Q: A phenylalanine sits on a strand of the ThiamineS protein from Bacillota, within the site facing this antibody Fv. What does that surface want from a binder?

Target: MTIYLPTPLRRHAGGAREVEVSGSTIREVFTGLKENYPDLASQLWDDEADDLKKYLSVFLNDENVRNLQGPDTPVGEKDEISVIPAIAGGSR

Starting Fv: VH: QVQLVQSGAEVKKPGSSVKVSCEASGVTFKLYIYSWVRQAPGQGLEWMGGIFLAADSINYAQKFQGRVTITADGLTSTVYMELSRLRSEDTAVYFCARIFLLRRDLDLGFEIWGQGTMVTVSA VL: DIQMTQSPSSLSASVGDRVTITCRASQSIDWGLNWYQQKPGKAPSLLIFSADKLQSGVPSRFSGSGSGTDFTLTISSLQPEDFATYYCQQVDSLPWTFGQGTKVEIK

The two are predicted to dock like this:
């Protein structure tokens, strides 16, 4: 499956617009980035929180994973994952 | 086919507030980032802040922090910007603008702009 | 905040001229740069995104180049409808900031 990257993050993947990944959950996919894209992984995943970086929005197809099961959200081979830089930090 | 239609021009006194509306046509209102950008007469463009409803995310430029409030109504597909404690230097055209987020194209361009709302602050 | 500096502030050119406008960022923004055209009394219109990608419907005489801190908008053969003010914008880091603009006038 594919993670699509916004322009500000592409430097952490050698300028690529997308990266190919595997895994059965959002957690496995994003922690699995450490194998081939360690710099990108450090930008997207918070090891201390065991969760996505709080300033990022991650969409599984058209759904925000925070409205699903968060890091435990199941993913399949046909799914498309989009990383969107949050318009940072605000409460609702 | 998508349009952003803003509310009409306003004349305000110093110290008051203004609330400008921006109505989006179309069905996927929550899946876009909406921003407010202002332009004083004869001056350049200044980003004020933005909202992304699908992510429950709002951000304000530090210059406007504490004076600007951006809200949205998903039922009417309308974004609002309220600027308080107005001063004469807040006289500007206020634009709303939208980033379309395609799952495969995350390039962050403001592709759709409202027509602009002139706000004049004078005693 | 990332400051965006455009050069020149204004220029005069004839129809058919090649026009080059530069934009410099105060720190690296990689490819996170957009270009807009604005005509008097109108909203800005997106021309170029991600430094060198042409927006749909924009004539091919417009092109963008550069990365990092130094960027260029080129109009290969200026047309009468290209009389406008041009702005660069960085979208690498919040707050998203614009250059001060370049006014293109036709002689």
């Amino acid at each position: 499956m594919t993670i699509y990257l916004p322009t500000p993050l592409r430097r952490h993947a050698g300028g690529a617009r997308e990266v190919e990944v595997s895994g059965s959950t959002i957690r496995e996919v994003f922690t699995g980035l450490k194998e081939n894209y360690p710099d990108l992984a450090s930008q997207l995943w918070d090891d201390e929180a065991d969760d996505l970086k709080k300033y990022l929005s991650v969409f599984l197809n058209d759904e925000n994973v925070r409205n699903l099961q968060g890091p435990d959200t199941p993913v399949g081979e046909k799914d498309e994952i989009s990383v969107i830089p949050a318009i940072a930090g605000g409460s609702r | 086919q998508v349009q952003l239609v803003q509310s009409g021009a306003e004349v305000k006194k110093p110290g008051s507030s203004v609330k400008v509306s921006c109505e989006a046509s179309g069905v996927t209102f929550k899946l876009y980032i909406y921003s407010w950008v202002r332009q004083a007469p004869g001056q350049g463009l200044e980003w004020m802040g933005g909202i992304f409803l699908a992510a429950d995310s709002i951000n304000y430029a530090q210059k406007f922090q504490g004076r600007v409030t951006i809200t949205a109504d998903g039922l009417t597909s309308t974004v609002y910007m309220e600027l308080s404690r107005l001063r004469s230097e807040d006289t500007a055209v206020y634009f709303c603008a939208r980033i379309f987020l395609l799952r495969r194209d995350l390039d962050l361009g403001f592709e759709i702009w409202g027509q602009g709302t002139m706000v004049t602050v004078s005693a | 905040d990332i400051q965006m500096t455009q050069s020149p502030s204004s220029l005069s050119a004839s129809v058919g001229d090649r026009v080059t406008i530069t934009c410099r960022a105060s720190q690296s923004i990689d490819w996170g740069l957009n270009w807009y055209q604005q005509k008097p009394g109108k909203a800005p219109s997106l021309l170029i995104f991600s430094a060198d990608k042409l927006q749909s419907g924009v004539p091919s005489r417009f092109s963008g180049s550069g990365s990092g801190t130094d960027f260029t908008l080129t109009i290969s053969s200026l047309q009468p409808e290209d009389f406008a003010t041009y702005y660069c914008q960085q979208v690498d880091s919040l707050p998203w900031t614009f250059g001060q603009g370049t006014k293109v006038e036709i002689k």

A: That residue, Phe59, belongs to a site that also includes nonpolar Ile84 and Ile87, acidic Asp62 and Glu80, and basic Arg10, Arg11 and Arg17. Target residues have no prefix, while H: and L: mark the binder's heavy and light chains, numbered sequentially rather than by an antibody scheme. Every structure and every effect on binding here comes from computation, not experiment.

Q: The starting Fv is the current lead. Imagine it with only H:Arg103→Gln/H:Leu106→Asn changed. How does its affinity compare?

A: Predicted affinity is lower. In CDR-H3, H:Arg103 forms salt bridges with Asp62 and Glu80; glutamine hydrogen-bonds to Asp62 but has no charge, and neighbouring H:Arg104 loses its Glu80 bridge too. H:Leu106 lies against Tyr4, Leu5, Pro6 and Ser82, whereas polar asparagine reaches only Leu5 and Pro6. Either substitution could be responsible.

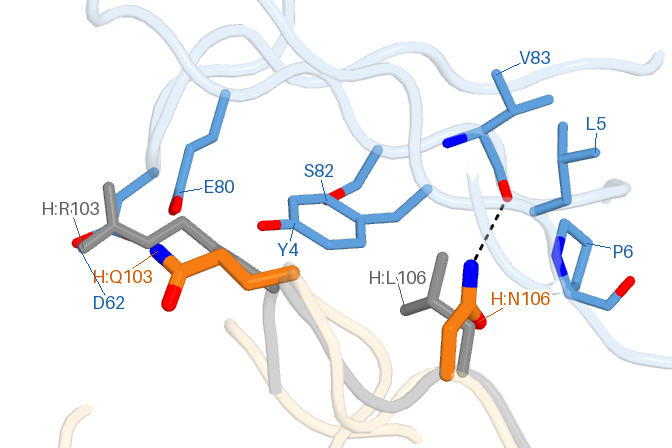
H:Arg103→Gln/H:Leu106→Asn, with old side chains gray, new ones orange, and target residues including Tyr4, Pro6, Asp62 and Glu80 blue. These views use one predicted model apiece and draw its polar contacts as dashes; the discussion ignores those that don't recur across predictions.

Q: If we swap in H:Leu31→Ile/H:Asp107→Arg, does the binder hold on any differently?

A: Yes, it is predicted to lose much of its hold. H:Asp107 in CDR-H3 pairs with Arg10 and Arg17 and hydrogen-bonds to Thr7, while H:Leu31 in CDR-H1 only grazes Phe59 and Asp62. The mutant cannot be placed reliably, so repulsion between arginines is a plausible but unconfirmed cause.

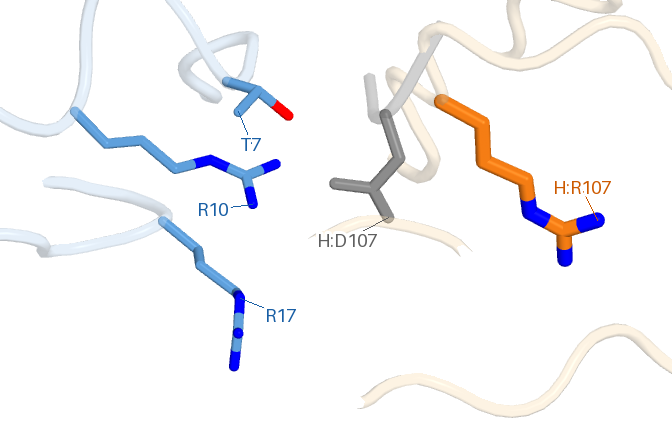
H:Asp107→Arg with Thr7, Arg10 and Arg17.

Q: Does L:Gly32→Val favour or disfavour binding?

A: It is predicted to do neither. Valine gives this CDR-L1 position a side chain that rests on Thr7 and Pro8, but the hydrogen bonds from L:Ser50 to Thr7 and from H:Arg103 to Asn61 disappear. Gains and losses may cancel.

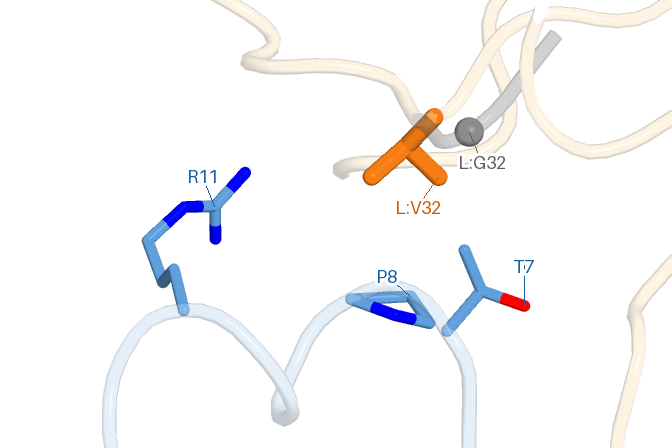
L:Gly32→Val with Thr7, Pro8 and Arg11.

Q: True or false: relative to the current lead, L:Trp31→Tyr/L:Asp92→Ser favours binding.

A: False; it strongly disfavours predicted binding. L:Trp31 in CDR-L1 lies against Gly15, and L:Asp92 in CDR-L3 skims Pro8. Glycine leaves backbone accessible to a broad ring, which may suit tryptophan, but the mutant has no trustworthy structure and neither substitution is tested alone.

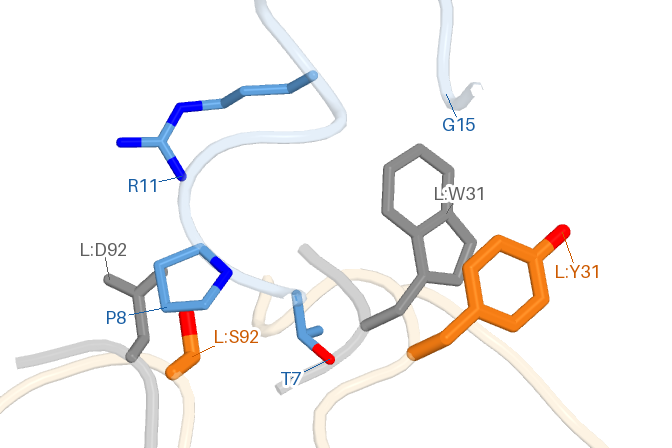
L:Trp31→Tyr/L:Asp92→Ser with Thr7, Pro8, Arg11 and Gly15.

Q: Would I regret ordering H:Leu31→Phe/L:Asp30→Gly/L:Gly32→Val?

A: Probably; computed binding gets worse. The phenylalanine meets Asp62, and valine again covers Thr7 and Pro8 while the L:Ser50 hydrogen bond to Thr7 goes. Glycine removes the salt bridge between L:Asp30 in CDR-L1 and Arg11, though the L:Ile29 backbone picks up that arginine. The loss cannot be assigned to any one substitution.

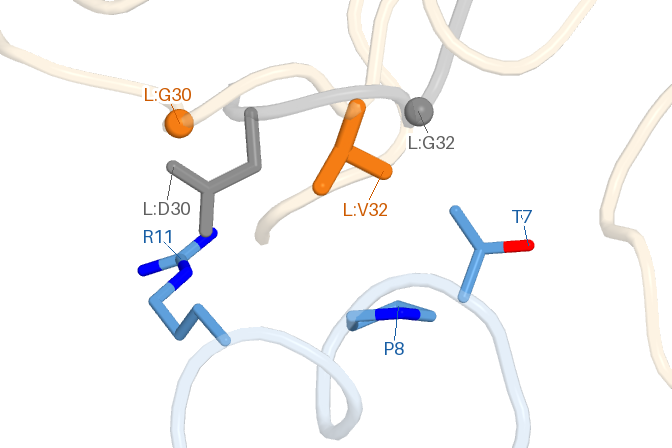
L:Asp30→Gly/L:Gly32→Val with Thr7, Pro8 and Arg11.

Q: Picture the current lead with H:Ser57→Ala/H:Asp105→Asn/L:Leu94→Thr. How does affinity compare?

A: Predicted affinity is higher, and this mutant becomes the current lead. In CDR-H2, H:Ser57 hydrogen-bonds to the Ile87 backbone; alanine instead nestles against Ile87 and Ala88, a reasonable setting for a methyl group. H:Leu31 also settles onto Phe59. Meanwhile H:Asn105 gives up a salt bridge to Arg17, and L:Thr94 lets go of Ile87. The new packing may outweigh those losses, but the credit belongs to the set.

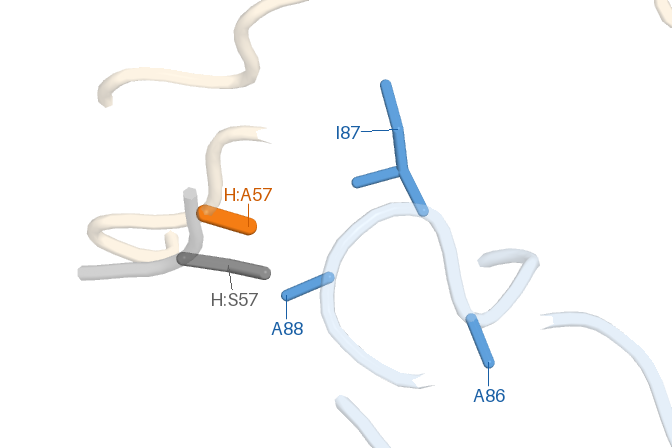
H:Ser57→Ala with Ala86, Ile87 and Ala88.

Q: Does swapping in H:Arg103→His/L:Asp30→Tyr change the hold?

A: Not really; the predicted hold is as before. Histidine replaces the salt bridges to Asp62 and Glu80 with a hydrogen bond to Asp62 and a backbone bond to Ser82. Tyrosine stays against Arg11 without pairing charges. Those salt bridges therefore seem replaceable, at least in this combination.

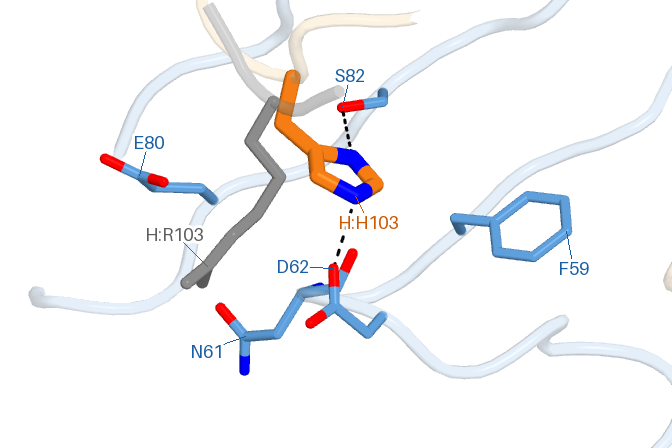
H:Arg103→His with Asn61, Asp62, Glu80 and Ser82.

Q: Comment on whether H:Leu101→Val/L:Val91→Tyr favours or disfavours binding.

A: It heavily disfavours modelled binding. Valine keeps the CDR-H3 contact with Ile84, and the CDR-L3 tyrosine gains packing and a hydrogen bond at Thr7. However, H:Leu106 loses its backbone bonds to Thr7 and Arg10, and L:Lys53 comes close to the similarly charged Arg17. The bulky tyrosine may disturb how the loops sit.

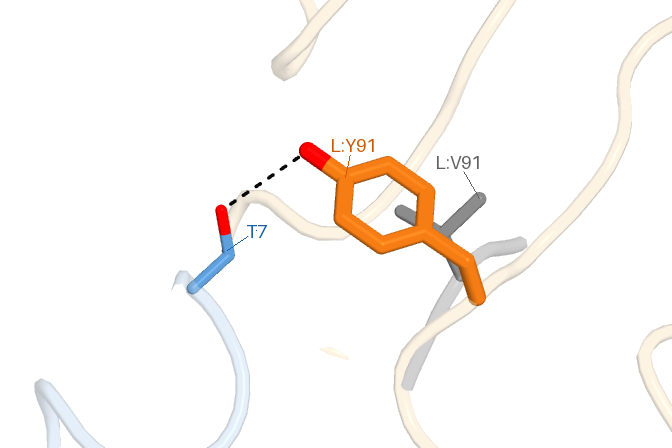
L:Val91→Tyr with Thr7.

Q: True or false: H:Leu106→Glu improves on the current lead.

A: False; binding is predicted to be far weaker. Leucine fits against Tyr4, Leu5, Pro6 and Ser82, with its backbone bonded to Thr7 and Arg10. No dependable complex emerges with glutamate. This lone substitution shows that the position matters, probably because a charge is costly to bury on that largely nonpolar patch.

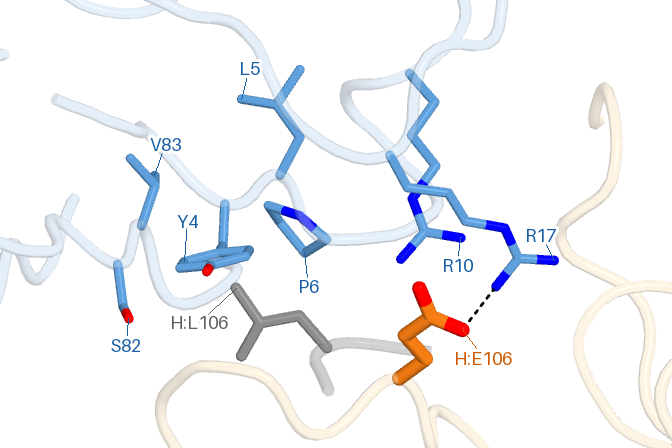
H:Leu106→Glu with Tyr4, Leu5, Pro6, Arg10 and Ser82.

Q: Is H:Leu102→Thr something I'd regret ordering?

A: No, it improves predicted binding and is carried into the current lead. This CDR-H3 leucine has no lasting contact with the target, and threonine only brushes Ser82. Nearby, H:Asp107 gains a hydrogen bond to Thr7 while H:Leu106 loses its backbone bonds. The contacts do not clearly explain the gain.

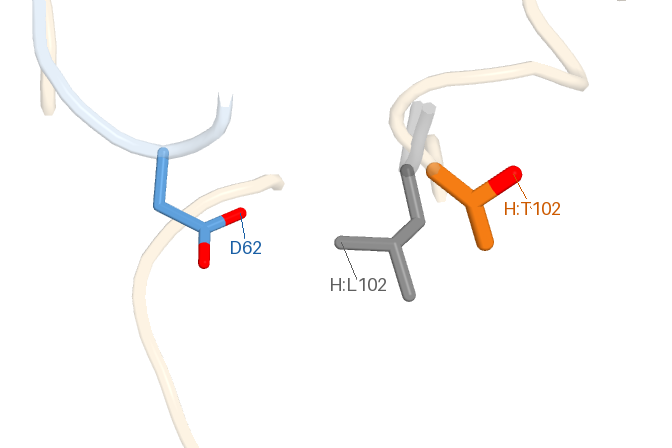
H:Leu102→Thr with Asp62.

Q: Imagine a version differing only by H:Leu31→Phe. What happens to affinity?

A: Computed affinity is roughly unchanged. Leucine and phenylalanine both lean on Phe59, so the larger ring appears to add nothing to a nonpolar contact already made.

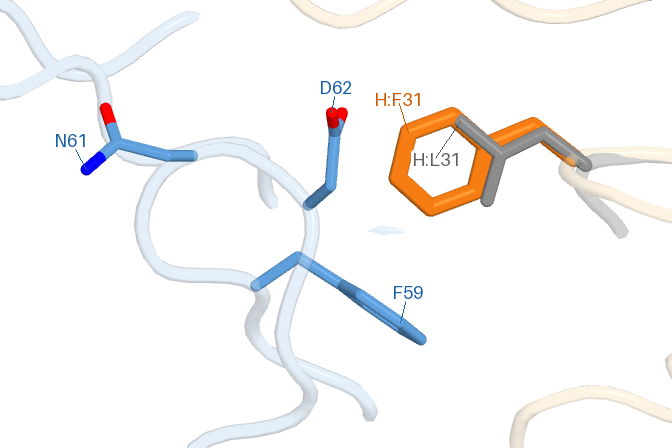
H:Leu31→Phe with Phe59, Asn61 and Asp62.

Q: With H:Ile33→Tyr swapped in, does the binder hold on differently?

A: Yes, it is expected to lose hold. This CDR-H1 isoleucine touches Ile87, whereas tyrosine finds no stable partner, and the H:Asp107 bond to Thr7 also goes. A compact aliphatic side chain seems to fit here better than a long, polar-tipped ring.

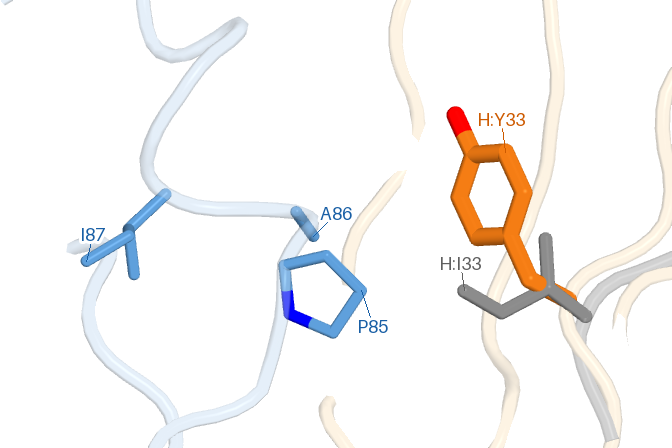
H:Ile33→Tyr with Pro85, Ala86 and Ile87.

Q: Does H:Tyr32→Gln/L:Asp30→Gly work for or against binding?

A: It favours predicted binding, and both substitutions join the current lead. Neither tyrosine nor glutamine at this CDR-H1 position steadily touches the target, and glycine gives up the Arg11 salt bridge. The gains appear in CDR-H3: H:Leu106 and H:Leu108 form backbone bonds to Thr7, and H:Leu108 also presses against it, while H:Asp107 releases it. The loop may be seated better. The same glycine appears in an earlier, poorer mutant, so it cannot simply take the credit.

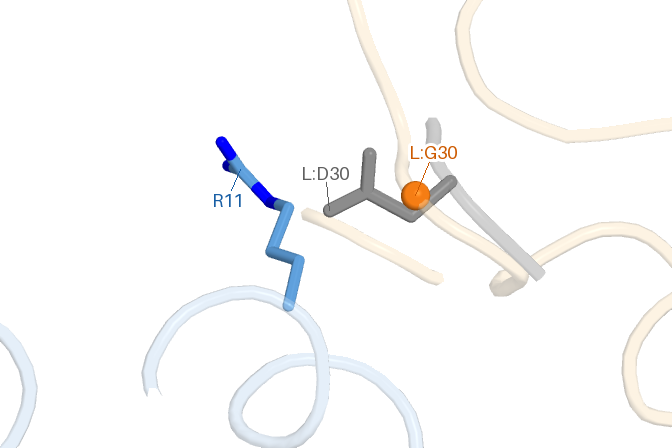
L:Asp30→Gly with Arg11.

Q: True or false: L:Ser50→Val favours binding.

A: False; predicted binding is unaffected. Serine and valine at this CDR-L2 position both make only glancing contact with Thr7 and Arg10, apparently too little for their polarity to matter.

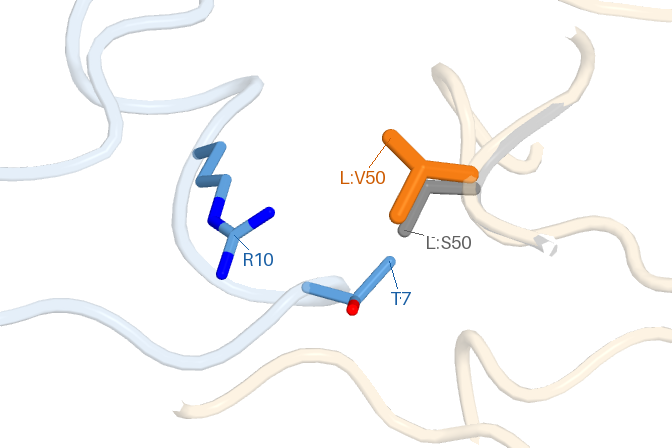
L:Ser50→Val with Thr7 and Arg10.

Q: Binding-wise, would I regret H:Gly50→Arg/H:Phe52→Leu/L:Thr94→Ser?

A: Probably; modelled binding worsens. In CDR-H2, H:Phe52 spans the target's Ser57, Phe59 and Ile84. Leucine keeps Ile84 and reaches Ala86 but abandons the others. The arginine hardly engages, and the serine makes no lasting contact. Ile87 also loses its backbone bond from H:Asn59 and its packing with L:Trp96. Removing the ring is a plausible cause, as is crowding by arginine.

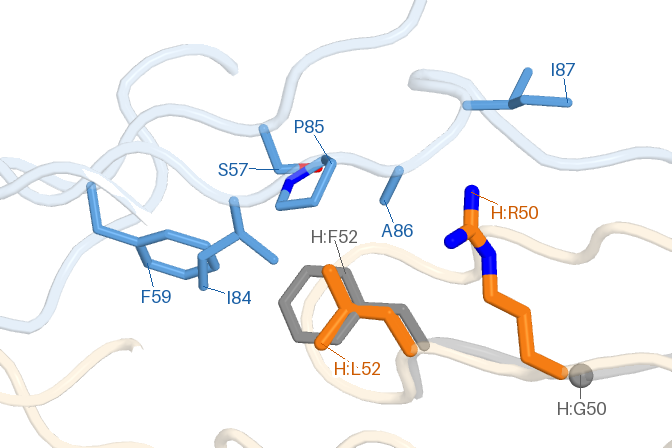
H:Gly50→Arg/H:Phe52→Leu with the target's Ser57, Phe59, Ile84, Ala86 and Ile87.

Q: Suppose the only difference is H:Ile58→Thr. How does affinity compare?

A: Predicted affinity is comparable. Both side chains sit at the fringe of the interface in CDR-H2, skimming the target's tail around Ala88 and Gly89, so there seems little to gain or lose.

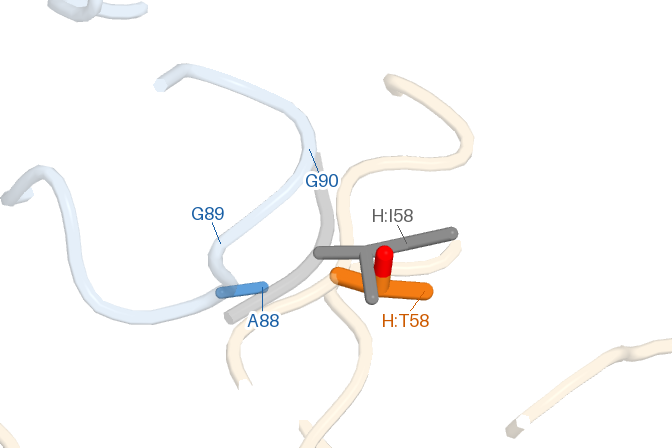
H:Ile58→Thr with Ala88, Gly89 and Gly90.

Q: If we swap in H:Leu101→Phe/H:Arg103→Thr/L:Ser50→Gln, does the hold change?

A: Yes, the predicted hold is much weaker. Phenylalanine reaches Pro85 and glutamine hydrogen-bonds to Arg10. Threonine, short and neutral, keeps the backbone bond to Ser82 but loses Asn61, Asp62 and Glu80. Leaving that polar patch unpartnered may be costly, since the tolerated histidine still reaches Asp62, though the other substitutions could contribute.

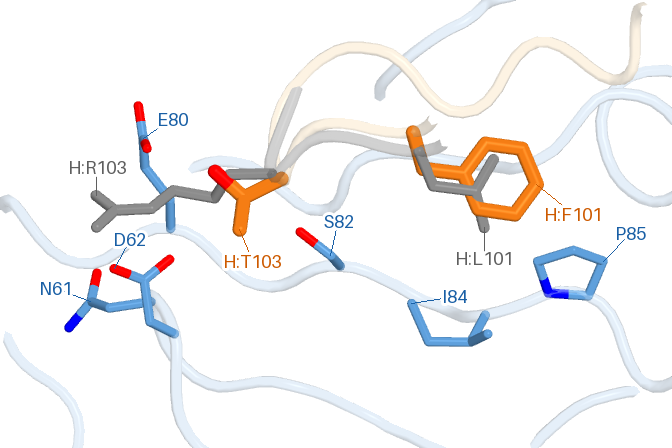
H:Leu101→Phe/H:Arg103→Thr with Asn61, Asp62, Glu80, Ser82 and Pro85.

Q: Does H:Arg103→Lys/H:Leu106→Ile favour or disfavour binding?

A: It sharply disfavours computed binding. Lysine keeps the salt bridge to Glu80 but not to Asp62. Isoleucine retains leucine's contacts and adds Ile84, while H:Leu108 comes away from Thr7. Other contacts are gained, including a bond from H:Asn105 to Arg17, so the size of the drop is not well explained. Exact shape may matter beyond charge and hydrophobicity.

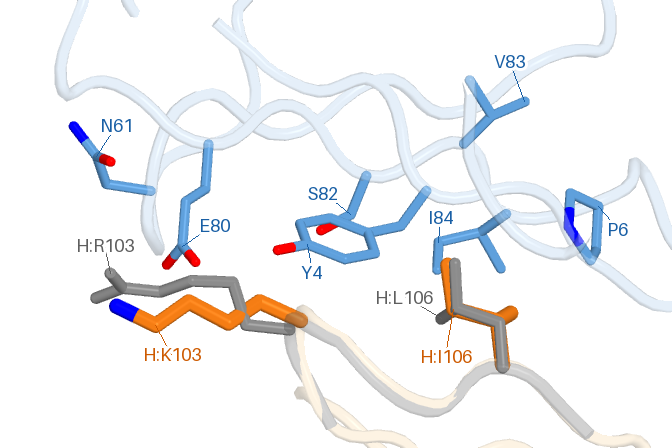
H:Arg103→Lys/H:Leu106→Ile with Tyr4, Pro6, Asn61, Glu80 and Ile84.

Q: Which design comes out best overall?

A: The one carrying H:Tyr32→Gln/H:Ser57→Ala/H:Leu102→Thr/H:Asp105→Asn/L:Asp30→Gly/L:Leu94→Thr. It is predicted to bind far better than the starting Fv, and its interface is modelled with confidence.

Final Fv: VH: QVQLVQSGAEVKKPGSSVKVSCEASGVTFKLQIYSWVRQAPGQGLEWMGGIFLAADAINYAQKFQGRVTITADGLTSTVYMELSRLRSEDTAVYFCARIFLTRRNLDLGFEIWGQGTMVTVSA VL: DIQMTQSPSSLSASVGDRVTITCRASQSIGWGLNWYQQKPGKAPSLLIFSADKLQSGVPSRFSGSGSGTDFTLTISSLQPEDFATYYCQQVDSTPWTFGQGTKVEIK

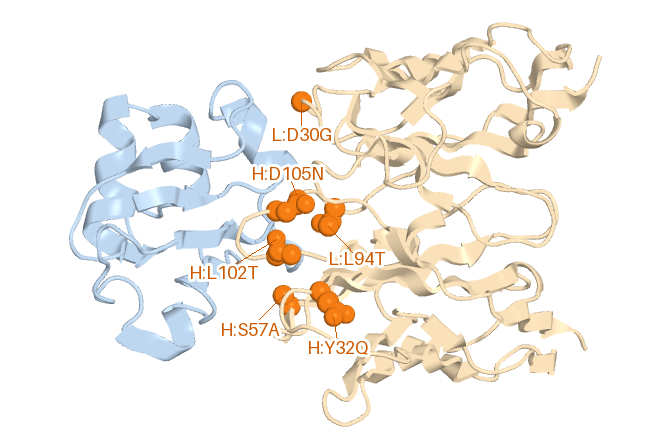
The whole final complex, with the target pale blue, the binder pale orange and side chains that differ from the start as orange spheres.

Q: So what does this target want from a binder?

A: The predictions favour an interface centred on CDR-H3. H:Leu106 covers the patch around Tyr4 and Pro6, and H:Leu108 lies over Thr7, Pro8 and Pro85, both with backbones bonded to Thr7. Acidic H:Asp107 faces Arg10 and Arg17, while H:Arg103 bridges Asp62 and Glu80, joined at Glu80 by H:Arg104. Histidine is the only replacement for H:Arg103 that appears in a mutant with no predicted loss.

Around that loop, they favour aromatic H:Phe52 and nonpolar H:Leu31 on Phe59 and Ile84, compact H:Ile33 by Pro85, and H:Asn59 and L:Trp96 on Ile87. L:Trp31 covers Arg11 and Gly15, and L:Asp92 pairs with Arg11. Much of this rests on contacts or combined substitutions.

The clearest things to avoid are glutamate in place of H:Leu106 and tyrosine in place of H:Ile33. Reversing the charge of H:Asp107 also looks risky, as does changing H:Arg103 and H:Leu106 together, even conservatively. The predicted gains come from keeping that core and placing smaller or uncharged side chains at certain positions around it.